# Mutating a minibinder against an Oligoflexus response regulator

Our target is a response regulator from Oligoflexus, or possibly a single domain of that protein.

Target sequence: MKRVLLIDDDPVFTSIATQACRDYGFEIESVPSLTQFKLQSLDGYDAFMVDYDLEDGTGDQVLEFLTENKIDRPVAMISATNHVEDADSTVILHPYTFVSKWQDTESFFQELQKVL

Starting binder, a minibinder of 67 residues: MSLLEEAEKKMLIFKDLLERSGIEVLSVEQEESEKRVLFIIRMEENILDIIGDKKTGKVEVRTRPAN

Here is the predicted structure of the unmutated complex.
């Protein structure tokens, strides 16, 4: 069972993800913001799922914080449907893989199993 | 599959996921305009929109607070 911290302010997505994840070998806890993420004890998590757009920042700032705190764990950057991150991102402070957010549960968690 | 059919399929998937997650779905509405097909899933505190964009042929999902 992998413990994952989800950073996402969408209560509908977080409810679906936290309810469905156990069937796929994940245990998901969520925080709704970059500010709340920075207050977490990060040592207990095996992986992170980060919403690309946060109300109080961006997913890049989560990556920066992980690098600054020397957290060497996999990250899935989640985005809305049909959003494709271009290769024009110039600096990657922490490795990540994009995963489309609004998929059926089996497809979503099967993709996460491959990358986390 | 048409844009309407794709959006409707996604609406049915998410309606089922919401109900299986213990979230009561209060209503589902369908709207169509020249620019888009829209399904609106209403819950007590939140709304999930499924938006088919007729220009791009793509289906998006968005959420917002219920008013």

The site on the target combines the helical residues P11, V12, S15, I16, Q19 and T105 with the loop residues D10, W102, Q103 and D104. Nobody has measured binding here: every structure and outcome is computed.

Each variant is built on the best design so far, which we call the template, and is compared with it. Mutations are always in the binder.

## 1. F14Y

Q: F14, in the binder's first helix, lies against the target's I16 and W102. Is F14Y worth making?

A: Probably not; binding is predicted to fall, and we keep the starting template. The variant cannot be placed reliably on the target. Tyrosine adds only a hydroxyl, which may be costly to bury between largely nonpolar side chains.

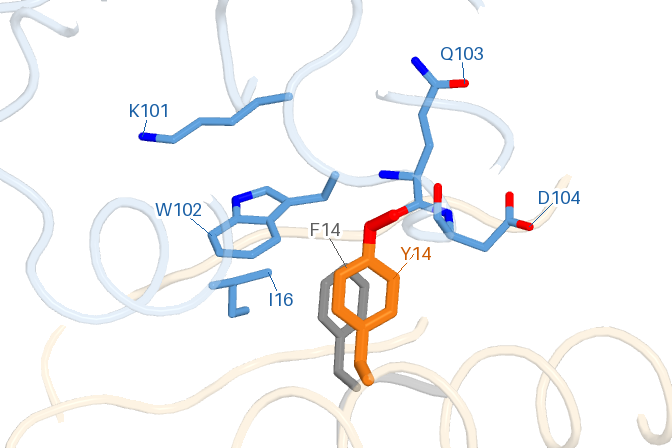
F14Y, with the old side chain in gray, the new one in orange and target residues, including I16 and W102, in blue. These views use one predicted model apiece and draw its polar contacts as dashes; the description keeps to bonds found in a majority of the models.

## 2. S21K

Q: Farther along that helix, S21 touches the target's Q19. What verdict would you give S21K?

A: Unfavourable; predicted binding goes down, so the template stays. No dependable arrangement of the two proteins emerges. Lysine is much longer than serine, and there may be too little room for it.

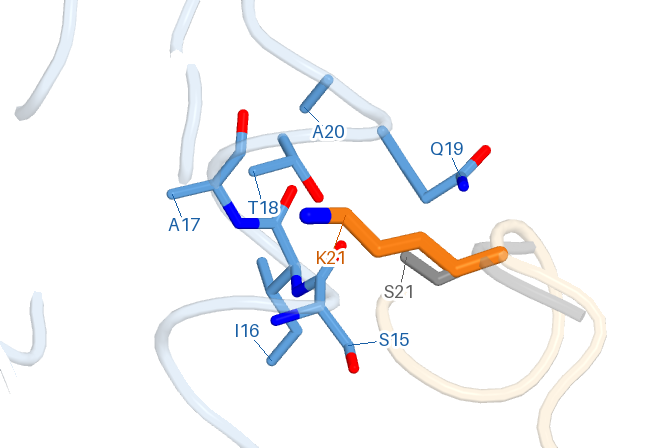
S21K laid onto the template's pose, beside target residues S15 through A20.

## 3. M43T

Q: The binder's loop residue M43 rests on the target's V12. Is the M43T variant worth pursuing?

A: No, it is expected to bind worse, and we set it aside. Its position on the target is uncertain. Threonine is shorter, more polar and branched near the backbone, so it might reach less far or alter the loop's shape.

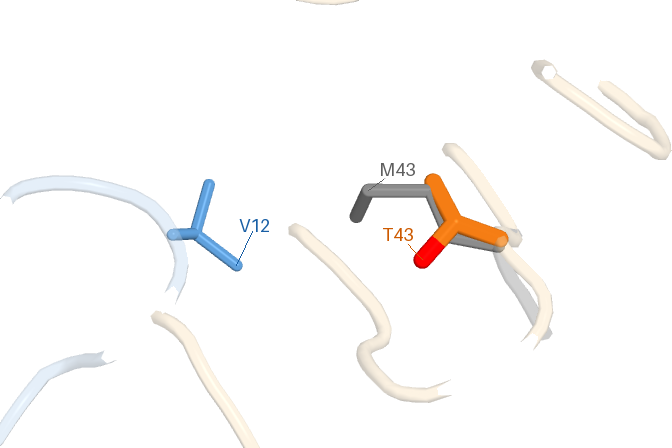
M43T superimposed on the template's pose, with the target's V12.

## 4. S21A

Q: Return to the binder's S21, next to the target's Q19. Would S21A be worth it?

A: Probably, yes. A large gain in binding is predicted, and this variant becomes the template. A21 keeps the contact with the target's Q19 and also meets its S15. Given the result with lysine, the likely explanation is a close approach between helices that suits a small, nonpolar side chain. Alanine also favors a helix more than serine does.

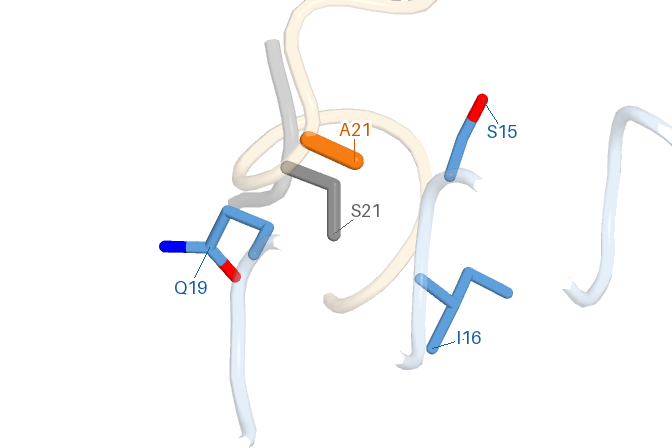
S21A with the target's S15, I16 and Q19.

## 5. L17K

Q: In the new template, the binder's L17 sits against the target's I16 and T105. How would you judge L17K?

A: Very unfavourable; predicted binding drops steeply, and leucine stays. The complex has no trustworthy geometry. Lysine probably brings a charge into a spot where leucine was shielding nonpolar surface from water.

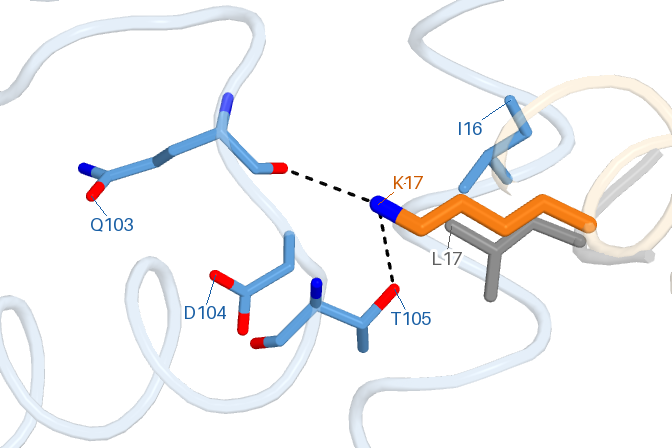
L17K near the target's I16, Q103, D104 and T105.

## 6. E60D/V61F

Q: On the binder's fourth strand, E60 makes no consistent target contact, while V61 touches the target's W102. Should we pursue E60D/V61F?

A: No, it is predicted to bind far worse, and neither mutation is kept. No clear binding position emerges. Phenylalanine might crowd the tryptophan, and aspartate generally suits strands poorly, but we cannot separate the two effects.

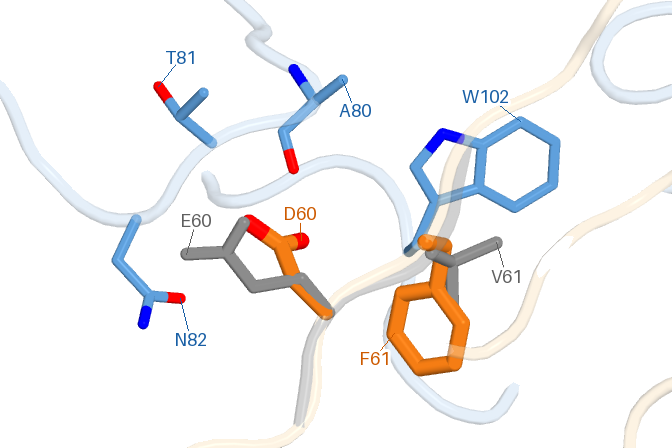
E60D/V61F laid onto the template's pose, near the target's A80, T81, N82 and W102.

## 7. R20M/T63V

Q: The binder's helical R20 grazes the target's Q19. Its T63, on the fourth strand, hydrogen-bonds to the target's D10 and nestles against D10, V12 and W102. Is R20M/T63V worth a try?

A: Probably not; a large fall in binding is predicted, leaving the template unchanged. The variant's placement is unreliable. Valine resembles threonine in shape but lacks the hydroxyl for that hydrogen bond. This is a plausible cost, though losing arginine could matter too.

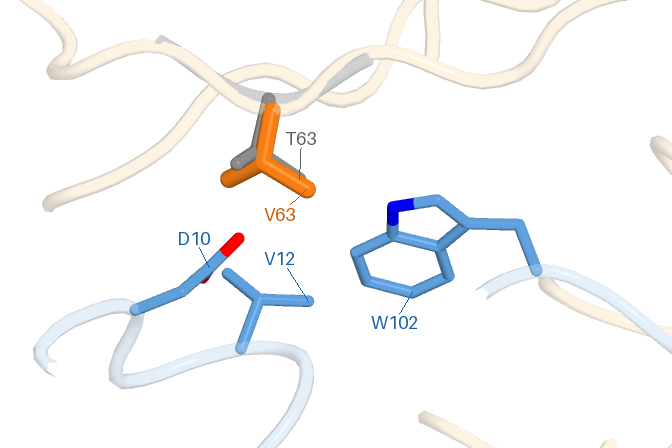
T63V overlaid on the template's pose, with the target's D10, V12 and W102.

## 8. R20L

Q: Now the binder's R20, with its light touch on the target's Q19, changes alone. What is your verdict on R20L?

A: Strongly unfavourable; computed binding goes far down, so arginine stays. There is no reliable bound structure, and so faint an original contact does not explain the loss. Perhaps this position needs a charged side chain that is comfortable in water.

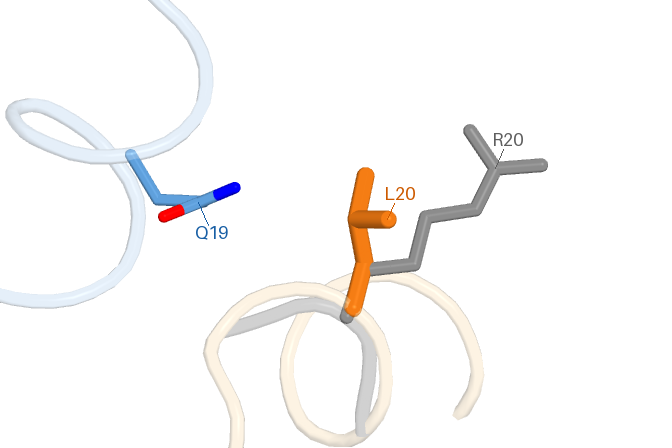
R20L beside the target's Q19.

## 9. K10R/A21L

Q: In the binder's first helix, K10 hydrogen-bonds to the backbone of the target's W102, and A21 meets the target's S15 and Q19. Is K10R/A21L worth pursuing?

A: No, it is expected to bind much worse and is dropped. How it would sit on the target is unclear. Leucine may be too bulky where alanine fits, as we suspect for lysine, but arginine could also disturb the backbone hydrogen bond.

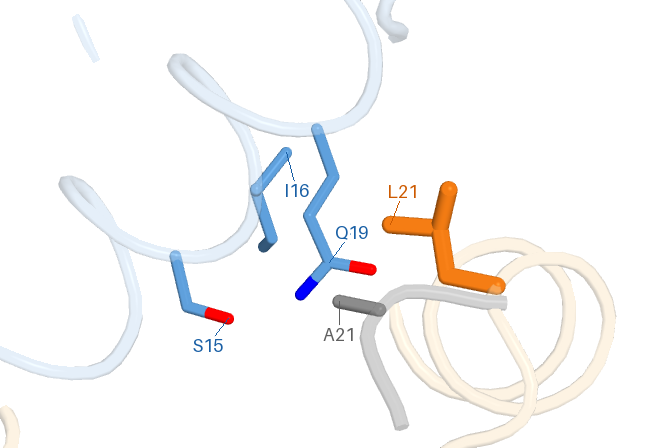
A21L with the target's S15, I16 and Q19.

## 10. L48Y

Q: L48, on the binder's third strand, leans on the target's W102. Is L48Y worth making?

A: Probably not; binding is predicted to fall sharply, and we retain leucine. The prediction offers no convincing complex. Aromatic rings can pair well, but tyrosine's larger ring and polar tip may not fit beside this tryptophan.

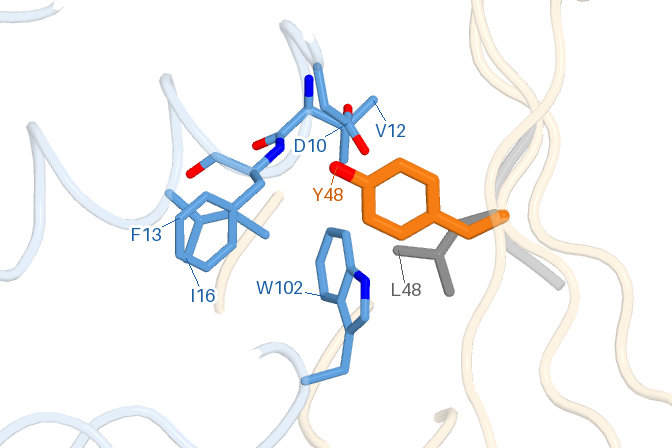
L48Y laid onto the template's pose, with the target's D10, V12, F13, I16 and W102.

## 11. R20V

Q: Consider the binder's R20 again, still just brushing the target's Q19. What verdict does R20V deserve?

A: Unfavourable, with a large predicted loss, so the template stands. Again the binder cannot be positioned with any certainty. Valine is a poor helix former, but helix-friendly leucine also loses here, which suggests that the shared problem is replacing a charged residue with a nonpolar one.

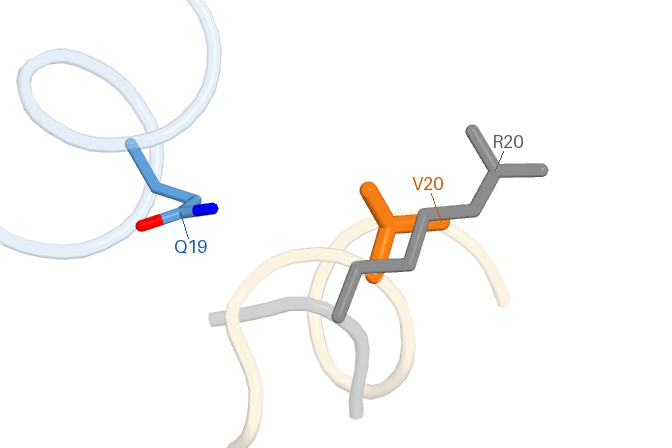
R20V next to the target's Q19.

## 12. F14T/E60L

Q: The binder's F14 contacts the target's I16 and W102, while its E60 has no lasting partner across the interface. Is F14T/E60L one to pursue?

A: No, modelled binding is worse, and we keep the template. The binder shifts on the target. T14 now touches the target's V12, the binder's I23 reaches the target's I16, and L60 remains without a regular contact. Meanwhile the binder's I13, L17 and A21 lose the target's D104, T105 and S15, respectively. The missing ring probably lets the helix move, although the pair does not isolate that cause.

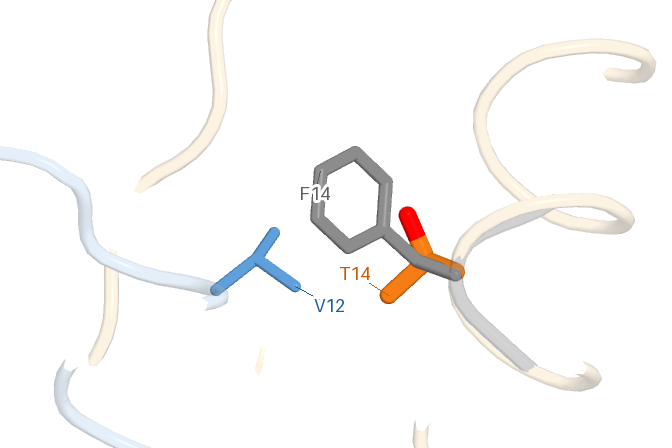
F14T and the target's V12, with the old binder laid onto the new pose.

## 13. K58R/V61L

Q: On the binder's fourth strand, K58 only skims the target's N82, and V61 lies against the target's W102. Would K58R/V61L be worth it?

A: Probably not; binding is predicted to decline, and both mutations are left behind. R58 has the same marginal contact, and L61 still meets the tryptophan. The contacts therefore do not explain the decline.

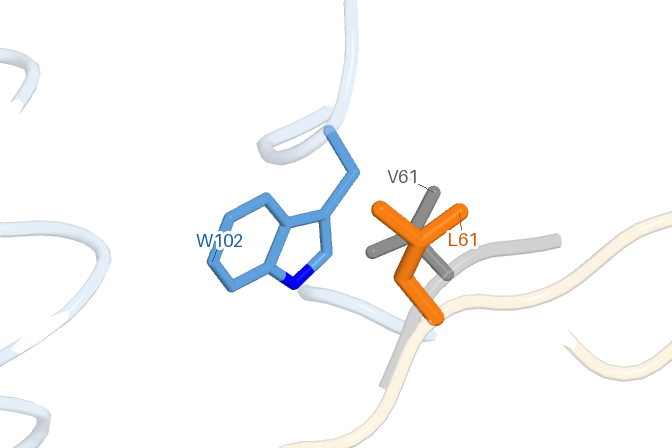
V61L beside the target's W102.

## 14. I23M

Q: I23, in the loop after the binder's first helix, makes only glancing contact with the target's S15. What verdict would you give I23M?

A: Favourable; predicted binding goes up, and I23M joins S21A in the template. M23 settles against the target's V12 and S15, while the binder's M43 loses its contact with that valine. A longer, unbranched side chain probably follows this surface more easily than isoleucine can.

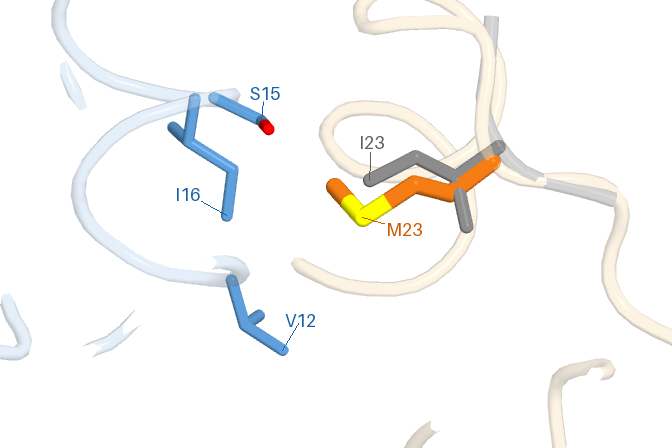
I23M with the target's V12, S15 and I16.

## 15. L18V/R20K

Q: In the binder's first helix, L18 rests on the target's I16, and R20 lightly touches the target's Q19. Is L18V/R20K worth pursuing?

A: Yes, it is predicted to bind better, and both mutations enter the template. V18 and K20 keep those same contacts, although the binder's M23 loses the target's S15. The contacts offer no clear reason for the gain, and neither mutation can take the credit alone. Lysine does preserve the positive charge that leucine and valine remove at position 20, which may be why it is tolerated.

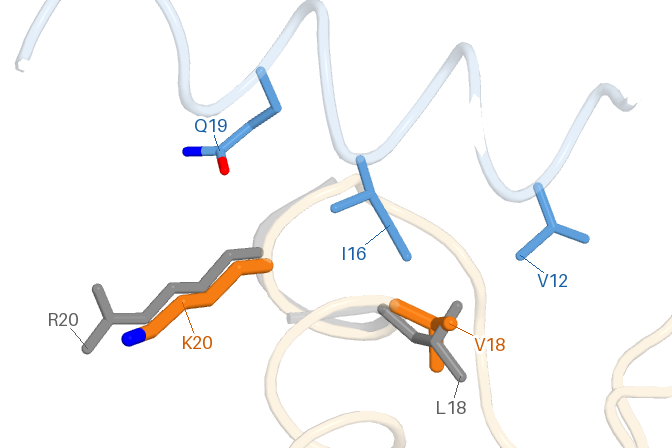
L18V/R20K with the target's V12, I16 and Q19.

## 16. L17S/T63Y

Q: The binder's L17 covers the target's I16 and T105. Its T63 hydrogen-bonds to the target's D10 and fits against D10, V12 and W102. Is L17S/T63Y worth making?

A: Probably not; a large loss of binding is predicted, and the template is retained. No credible bound arrangement appears. Serine gives up nonpolar surface, and tyrosine carries its hydroxyl much farther out than threonine, so either mutation could be responsible.

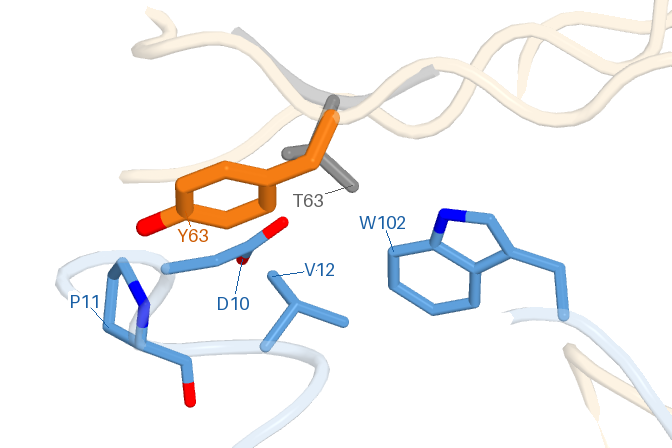
T63Y superimposed on the template's pose, with the target's D10, P11, V12 and W102.

## What this target wants from a binder

The best design carries L18V/R20K/S21A/I23M. It is predicted to bind far better than the start, and its interface is modelled with confidence.

Final sequence: MSLLEEAEKKMLIFKDLVEKAGMEVLSVEQEESEKRVLFIIRMEENILDIIGDKKTGKVEVRTRPAN

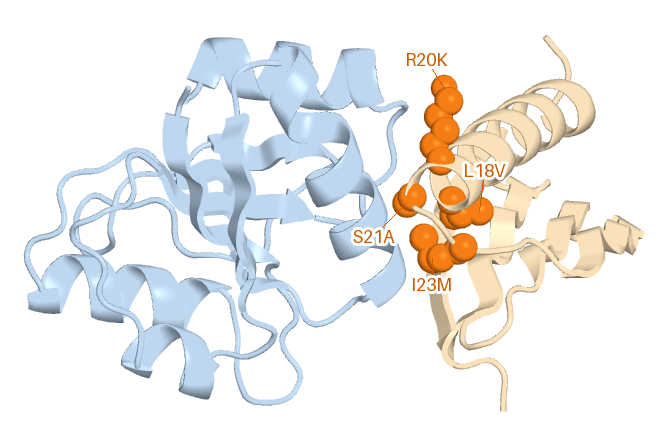
The final complex, with the target in pale blue, the binder in pale orange and the side chains changed by L18V/R20K/S21A/I23M as orange spheres.

The predictions favor a closely fitted, mostly nonpolar surface over the target's V12, I16 and W102. The binder's F14 spans the target's I16, W102 and Q103. The binder's L17, V18 and A21 also gather around that isoleucine, its M23 and N46 meet the valine, and its V61 lies against the tryptophan. The binder's I13 adds contact with the target's D104. Hydrogen bonds run from the binder's K10 to the target's W102 backbone and from the binder's T63 to the target's D10. Both look worth preserving, although neither residue is mutated alone.

The clearest preferences on the binder are a small alanine at 21 and a flexible methionine at 23, each supported by a single mutation. Position 20 appears to want a positive charge despite its faint contact, and valine at 18 is favored in combination with lysine there.

The predictions argue against tyrosine at binder positions 14 or 48, lysine at 17 or 21, threonine at 43 and nonpolar residues at 20. Paired mutations also suggest, less firmly, keeping the phenyl ring at 14 and avoiding extra bulk at 21, 61 and 63.